The target is an ArsR family transcriptional regulator from Euryarchaeota.

Target sequence: MYQRILKLLENEESPLSAETISEKTKESLMKTKSLLLRLQEEGKVESTKKDDIIVWQIKKKDDVEKKFEKMGR

Starting antibody Fv, with its heavy (HC) and light (LC) chains each numbered sequentially: VH: EVQLVESGGGLVQPGRSLRLSCTASGFTFSDALMSWVRQAPGKGLEWVAEIEQDFDDVHTEYAESVKGRFTISRDDSKSIVYLQMNSLRTEDTALYYCTRTTDTLDERLIIFSDYMDVWGKGTTVTVSS VL: DIQMTQSPSSVSASVGDRVTITCRASQSILSLVNWYQQKPGKAPKLLIYAASSLQSGVPSRFSGSGSGTDFTLTISSLQPEDFASYFCQQDYSKPWTFGGGTKVEME

Predicted complex (target, then binder):
């Protein structure tokens, strides 16, 4: 179930709303929102606000990780 | 060599209970979406219930005709799916198949497609006075 | 619930015939239709998923088409082993629902 969300978001280049994720994974919206929150707590996805809509995407390396990569080179 | 083998069918009176078992082999059972589908004599197919692992929880879904009477469950250590059927009615008379559902992300539609790619031979349940 | 209306309910055909079976959904379901074959006394066998994708090991004489509400299974040249019943099934939304079936029998 949550693996479908991850696979979908990895396949998509643009962040998706919970409603779109629900539609494309064929899961209920309530379950989709619950799974997205758990995935965010686990650091696998992140949410942002775009045009008053919350959208979700795979979490990218944070700025601290990027800084260490640049410095440690 | 993927196999699903159902058992536990029989003849029972209306209002009684019966438990079906489905033993799975040849694939990773813990990752699988498992379902029951039934076929009344000389009739079409009806999806009954499904069960899937979801994080630490188990996801189940039921057809409206069996909701509240039937319970699907799984034992991952034994690779078995169960269907507990309570308050049986004559209209529950059918051949009950265990199935595995596989999915794929359809690249054209960007939506998941689900299909039952493995079926057991079925076990017969007859509910008669 | 999405109703799948399958036609014809039966067809008499000979080996070598082209057989066409149709299925209509009560609402648009994109291309989310599967087709199964069932021989007497046997379990169903998946033939086609996502309207047109052929399952591994299924002969190329089987094909599927359609999108939206209207779907077709075609057997381009019927073989003796193809005398069976055929079922469409939608996987757009739960509950998953099947068509009533089409029995393909020897003329």

All structures and binding changes here are computational predictions, not measurements.

Trial 1 is HC I110Q + HC I111T + LC Y92Q, and its predicted effect is to improve binding over the start. HC T111 trades packing against target K24 and K26 for a hydrogen bond to the K24 backbone. HC Q110 loses the isoleucine's hold on target K24, and LC Q92 only grazes target K26, as the tyrosine did. Elsewhere, HC D54 gains hydrogen bonds to the backbone of target M1 and Y2. The new polar contacts may explain the gain, though no mutation is isolated. This becomes the best design so far.

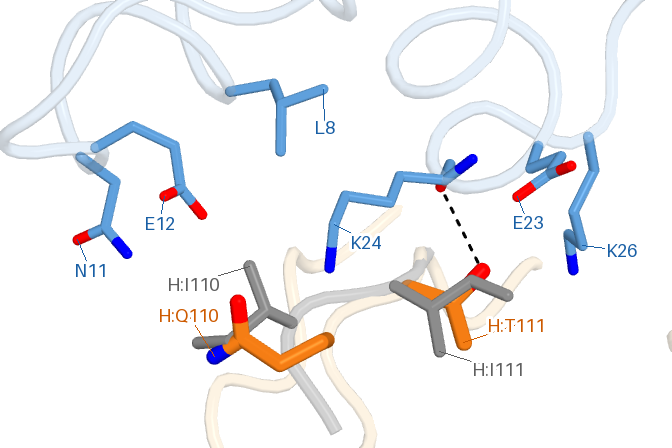
HC I111T + HC I110Q near target E12, K24 and K26, with old side chains gray, new ones orange and target residues blue. Each close-up shows one of several predicted models, with close polar atoms joined by dashes; the text counts only contacts that most of the models share.

Taken as a whole, trial 2, HC L105Y + HC E107R + HC F112Y, is predicted to bind far less tightly than the best design so far. HC Y105 adds a hydrogen bond to target E12, and HC R107 forms one with target N11. HC Y112, however, loses the phenylalanine's packing against target K7 and L8 while bonding to the R4 backbone. Its hydroxyl may fit this partly nonpolar site poorly.

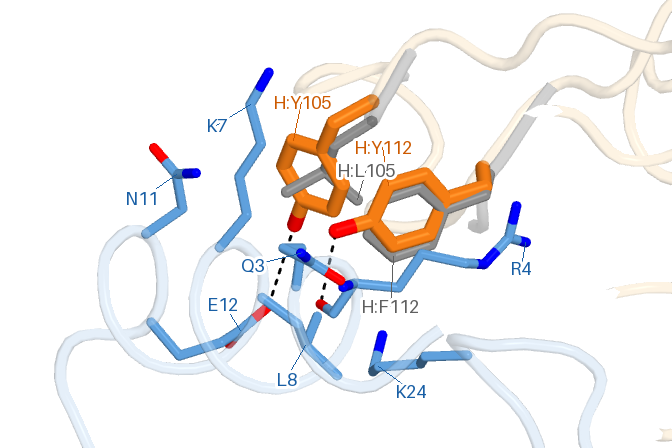
HC F112Y + HC L105Y beside target R4, K7, L8, N11 and E12.

Trial 3 models HC D54L + HC L105W + LC L32Y, which appears to impair binding. HC L54 still lies against target Y2 and L35 but lacks the aspartate's hydrogen bonds to the M1 and Y2 backbone. HC W105 keeps target L8 and loses N11. New packing between LC Y32 and target K26 apparently fails to compensate.

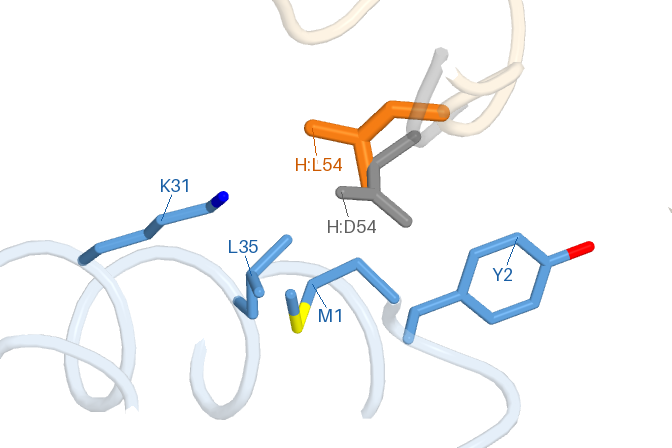
HC D54L with target M1, Y2, K31 and L35.

Trial 4, HC F55P + HC S113G: a large predicted impairment. The model cannot place this variant reliably on the target. Proline removes an aromatic ring that rests against target Y2, L35, R38, L39 and E42, whereas HC S113 only brushes target K26. Losing the ring is a plausible cause, although both proline and glycine can also reshape a loop.

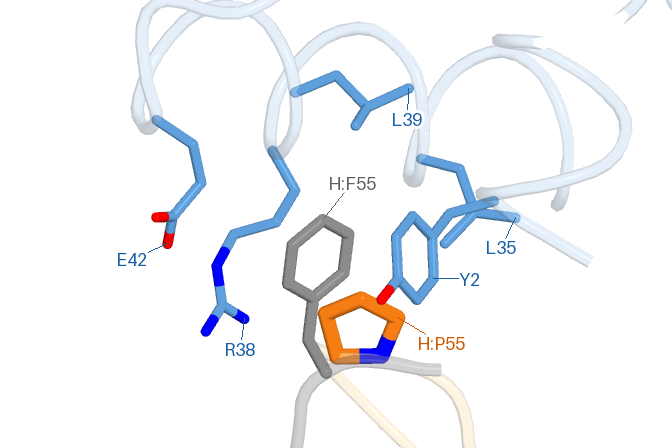
HC F55P laid onto the earlier design's pose, near target Y2, L35, R38, L39 and E42.

In trial 5, what HC F112E + HC S113D does to predicted binding is reduce it sharply, leaving no dependable complex. HC F112 sits among target R4, K7, L8 and T25. Acids might seem suited to such basic neighbors, but the ring probably uses the hydrocarbon stems of arginine and lysine, which a carboxylate covers poorly.

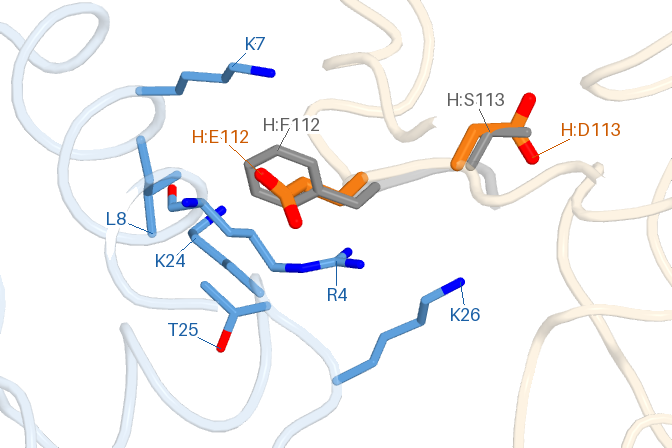
HC F112E + HC S113D laid onto the earlier design's pose, near target R4, K7, L8 and K26.

The trial 6 variant, HC D54V + HC L105W + HC Q110E, may well bind about as tightly as the best design so far, according to the model. HC V54 loses the hydrogen bonds to target M1 and Y2, and HC W105 exchanges target N11 for K24. Salt bridges appear between HC E110 and target K24, and between HC E61 and target K31. Gains and losses seem to cancel, and the trial 1 design stays.

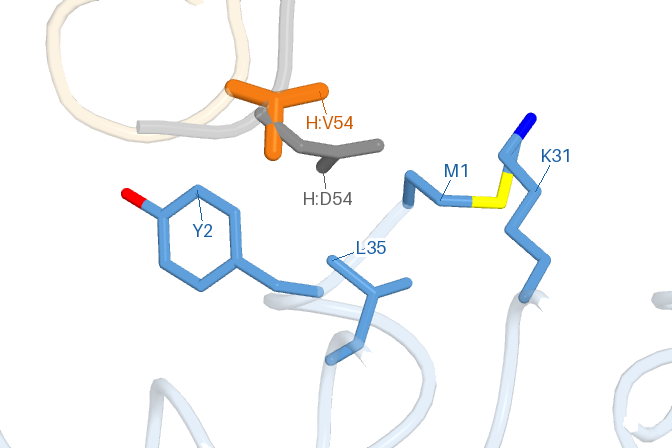
HC D54V with target M1, Y2, K31 and L35.

Modeled in trial 7 is HC F55G + HC L105F + LC Q92Y, and it appears to weaken binding. HC F105 retains the leucine's contacts with target L8 and N11, and LC Y92 remains marginal. The conspicuous change is at HC G55, which has no side chain to cover the helical patch and only skims target Y2 and R38. That lost packing is the likeliest explanation.

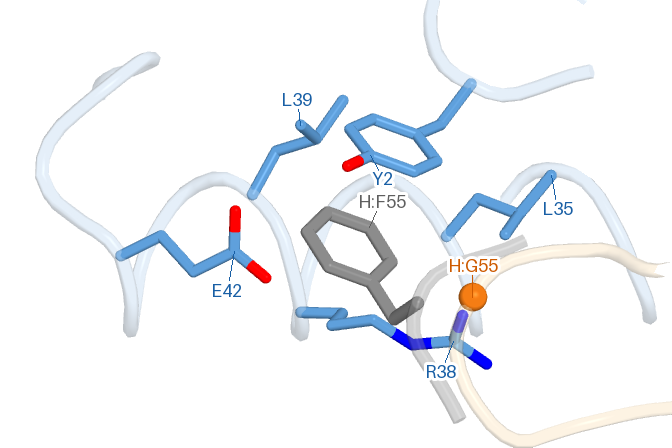
HC F55G facing target Y2, L35, R38, L39 and E42.

Trial 8, HC F55L + HC D103S + HC T111V: probable impairment in the model. HC L55 falls short of target L39 and E42, HC S103 cannot keep the salt bridge to target R4, and HC V111 touches target K24 without the threonine's hydrogen bond. Target R4 also loses its salt bridge with HC D114, while gaining one with HC E52. Any of these losses could contribute.

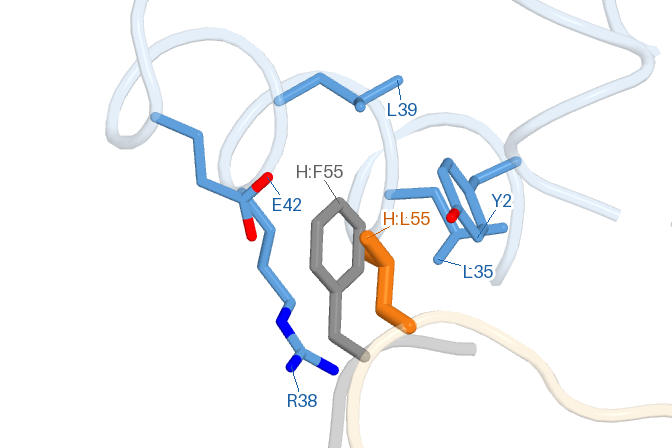
HC F55L facing target Y2, L35, R38, L39 and E42.

For trial 9, HC Q110H + HC F112V + HC D114R, the computed effect is to reduce binding greatly. No trustworthy bound arrangement emerges. HC V112 is much smaller than the ring it replaces, and HC R114 puts a positive charge where aspartate pairs with target R4 and K26. Lost packing and repulsion are both plausible.

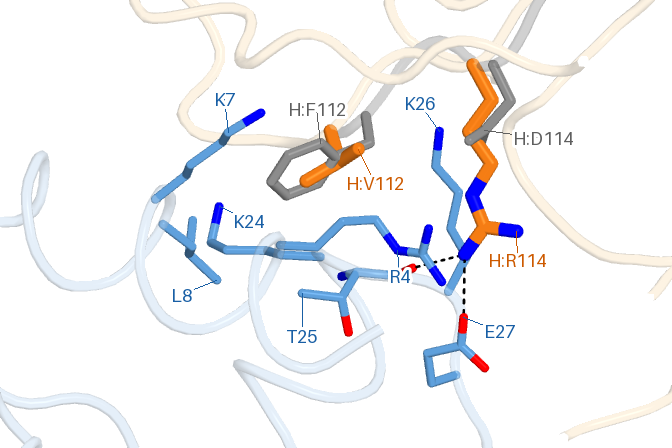
HC F112V + HC D114R among target R4, K7, L8, T25 and K26.

Taken together, the trial 10 mutations, HC F55Y + HC L105Y + HC D114F, are expected to give tighter binding than the best design so far. HC Y55 loses target L39 but keeps the rest of its patch and hydrogen-bonds to E42. HC Y105 adds packing against target K7 and a hydrogen bond to E12. HC F114 replaces salt bridges to target R4 and K26 with packing, while HC E52 pairs with R4, perhaps covering for the lost charge. All three mutations are carried forward. HC L105Y also appears in trial 2, so that loss more likely stems from its companions.

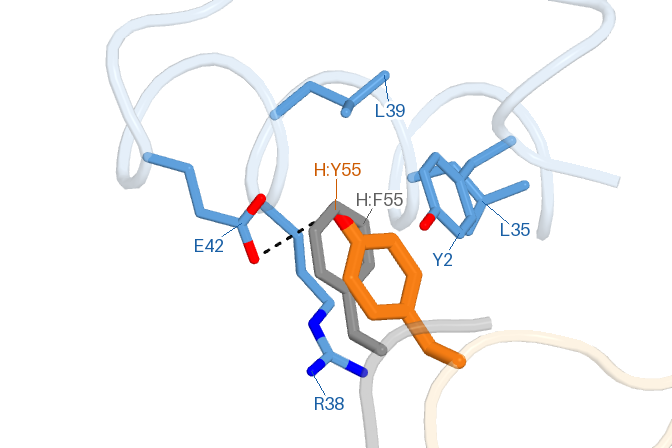
HC F55Y facing target Y2, L35, R38, L39 and E42.

Trial 11 models HC E52W + HC Y55V + HC F112M, which appears to impair binding severely. The variant has no reliable placement, so only the old contacts offer clues. It removes the acid at HC 52 that pairs with target R4, along with the rings facing the target's L35 and L8 patches. Their separate costs cannot be told apart.

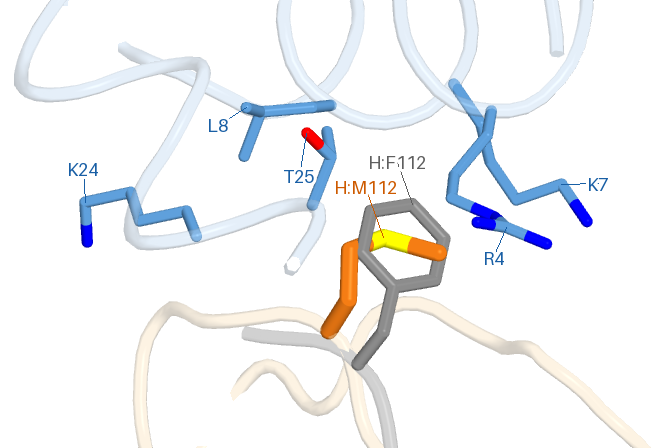
HC F112M among target R4, K7, L8, K24 and T25.

Trial 12, HC T111I + LC Q92Y: a steep predicted loss, with no convincing complex. Isoleucine lacks the hydroxyl with which HC T111 can bond to the target K24 backbone, and the backbone bond from LC Q92 to target K26 may also be disturbed. Yet both mutations restore starting residues, so these contacts do not fully explain so large a drop.

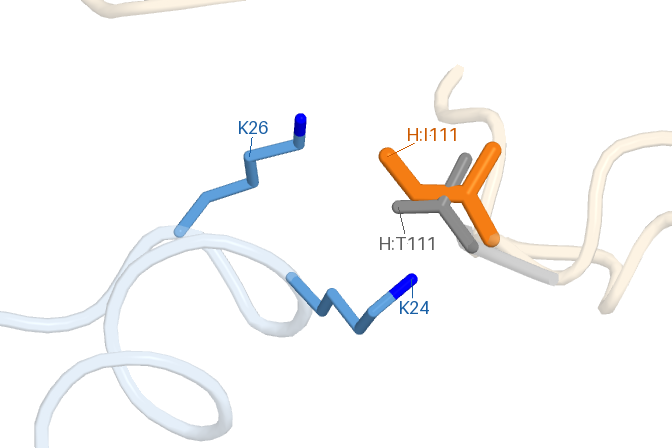
HC T111I laid onto the earlier design's pose, near target K24 and K26.

In trial 13, what HC H59F + HC D103E does to modeled binding is reduce it heavily, and the binding geometry becomes uncertain. Beforehand, HC H59 lies against target M1 and HC D103 forms a salt bridge with target R4. Glutamate preserves the charge, so its extra length, or the larger nonpolar ring at HC 59, may be the problem.

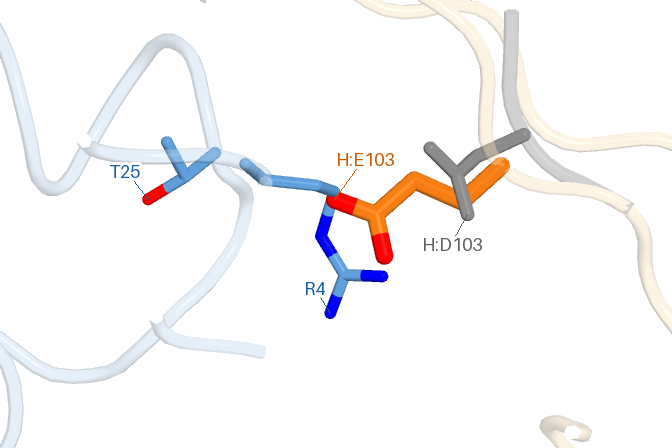
HC D103E laid onto the earlier design's pose, near target R4 and T25.

The trial 14 variant, HC E52K + HC H59R + HC F114Q, is predicted to bind far less tightly than the best design so far, and the model cannot settle its position. HC K52 reverses the charge that pairs with target R4, HC R59 adds another positive charge near target M1, and HC Q114 removes the ring against target R4 and K26. Repulsion from this basic surface probably contributes.

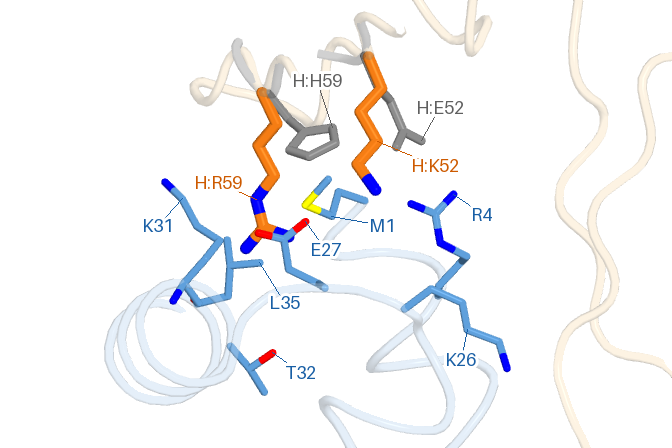
HC H59R + HC E52K laid onto the earlier design's pose, near target M1, R4, E27 and K31.

Modeled in trial 15 is HC Y55W + HC Q110W, and it appears to enhance binding. HC W55 gives up the hydrogen bond to target E42 but regains L39. Where HC Q110 offers only a backbone hydrogen bond to target K24, HC W110 spreads across target E12, L16, T20 and K24. It also hydrogen-bonds to E12, as HC Y105 ceases to. The broad indole rings plausibly gain more in packing than is lost in polar contacts. This becomes the best design so far.

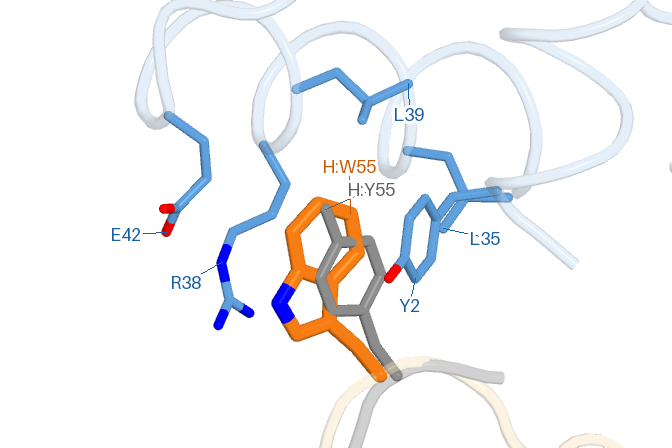
HC Y55W facing target Y2, L35, R38, L39 and E42.

Trial 16, HC Y105F + HC F112N: a major computed impairment, without a credible bound structure. HC F105 could presumably keep the tyrosine's packing against target K7, L8 and N11. Small, polar HC N112 is the stronger suspect, since it replaces the ring lodged among target R4, K7, L8 and T25.

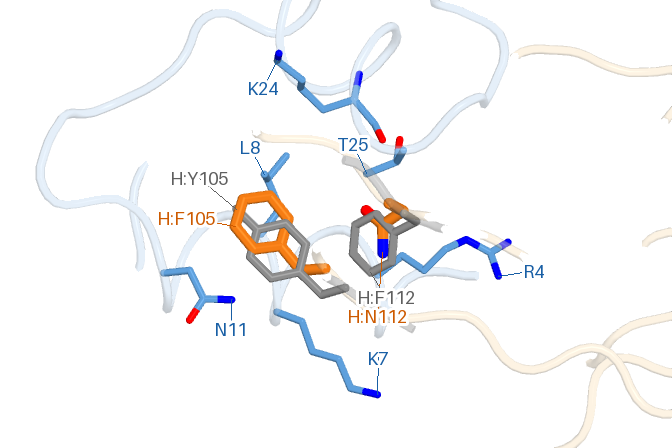
HC F112N + HC Y105F beside target R4, K7, L8, N11 and T25.

For trial 17, HC H59L + HC T111E + LC Q92W, the predicted effect is to reduce binding drastically. The new contacts cannot be modeled with confidence. HC L59 alters the residue against target M1, HC E111 may forfeit the hydrogen bond to the target K24 backbone, and LC W92 adds bulk beside target K26. The cause remains unresolved.

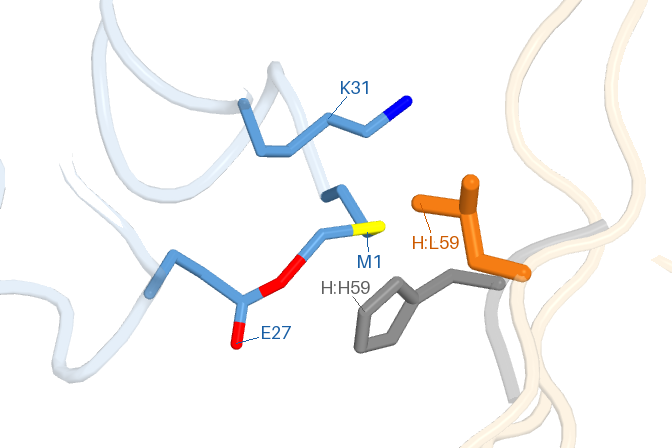
HC H59L laid onto the earlier design's pose, near target M1, E27 and K31.

Taken as a whole, trial 18, HC D54E + HC F112L + HC F114P, is expected to bind much less tightly than the best design so far. HC E54 preserves the salt bridge that the aspartate now makes with target K31. HC L112, however, loses target T25 and the backbone hydrogen bond to K26, and HC P114 makes no lasting contact. HC W110 also lets go of target E12, suggesting that the loop shifts.

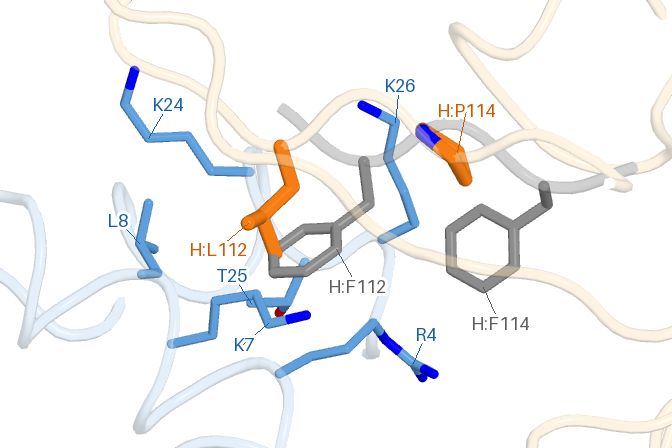
HC F112L + HC F114P among target R4, K7, L8, T25 and K26.

The best design overall comes from trial 15 and carries HC F55W + HC L105Y + HC I110W + HC I111T + HC D114F + LC Y92Q. It is predicted to bind far better than the start, with a confidently modeled interface.

Final sequence: VH: EVQLVESGGGLVQPGRSLRLSCTASGFTFSDALMSWVRQAPGKGLEWVAEIEQDWDDVHTEYAESVKGRFTISRDDSKSIVYLQMNSLRTEDTALYYCTRTTDTYDERLWTFSFYMDVWGKGTTVTVSS VL: DIQMTQSPSSVSASVGDRVTITCRASQSILSLVNWYQQKPGKAPKLLIYAASSLQSGVPSRFSGSGSGTDFTLTISSLQPEDFASYFCQQDQSKPWTFGGGTKVEME

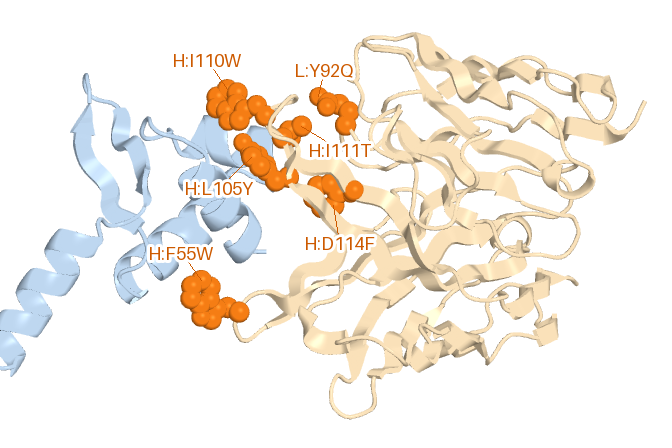
The whole final complex, with the target pale blue, the binder pale orange and side chains that differ from the start as orange spheres.

The predictions favor broad aromatic packing on this target, although mutations always come in groups, so individual preferences are inferred. HC 55 suits a large ring across target Y2, L35, R38, L39 and E42. HC 112 favors phenylalanine among target R4, K7, L8 and T25, and every variant that replaces it fares far worse. Tyrosine at HC 105 covers target K7, L8 and N11, tryptophan at HC 110 spans target E12, L16, T20 and K24, and phenylalanine at HC 114 lies against target R4 and K26.

Around these rings, the favored design keeps acids facing basic residues: HC E52 and HC D103 at target R4, HC D54 at target K31, and HC D56 at target R38. It also keeps HC T111 bonded to the target K24 backbone, HC H59 against target M1, and the LC D91 backbone bonded to target K26. The predictions argue against shrinking the ring at HC 55, replacing HC F112, giving up the threonine at HC 111, or adding positive charge near target R4 and K26.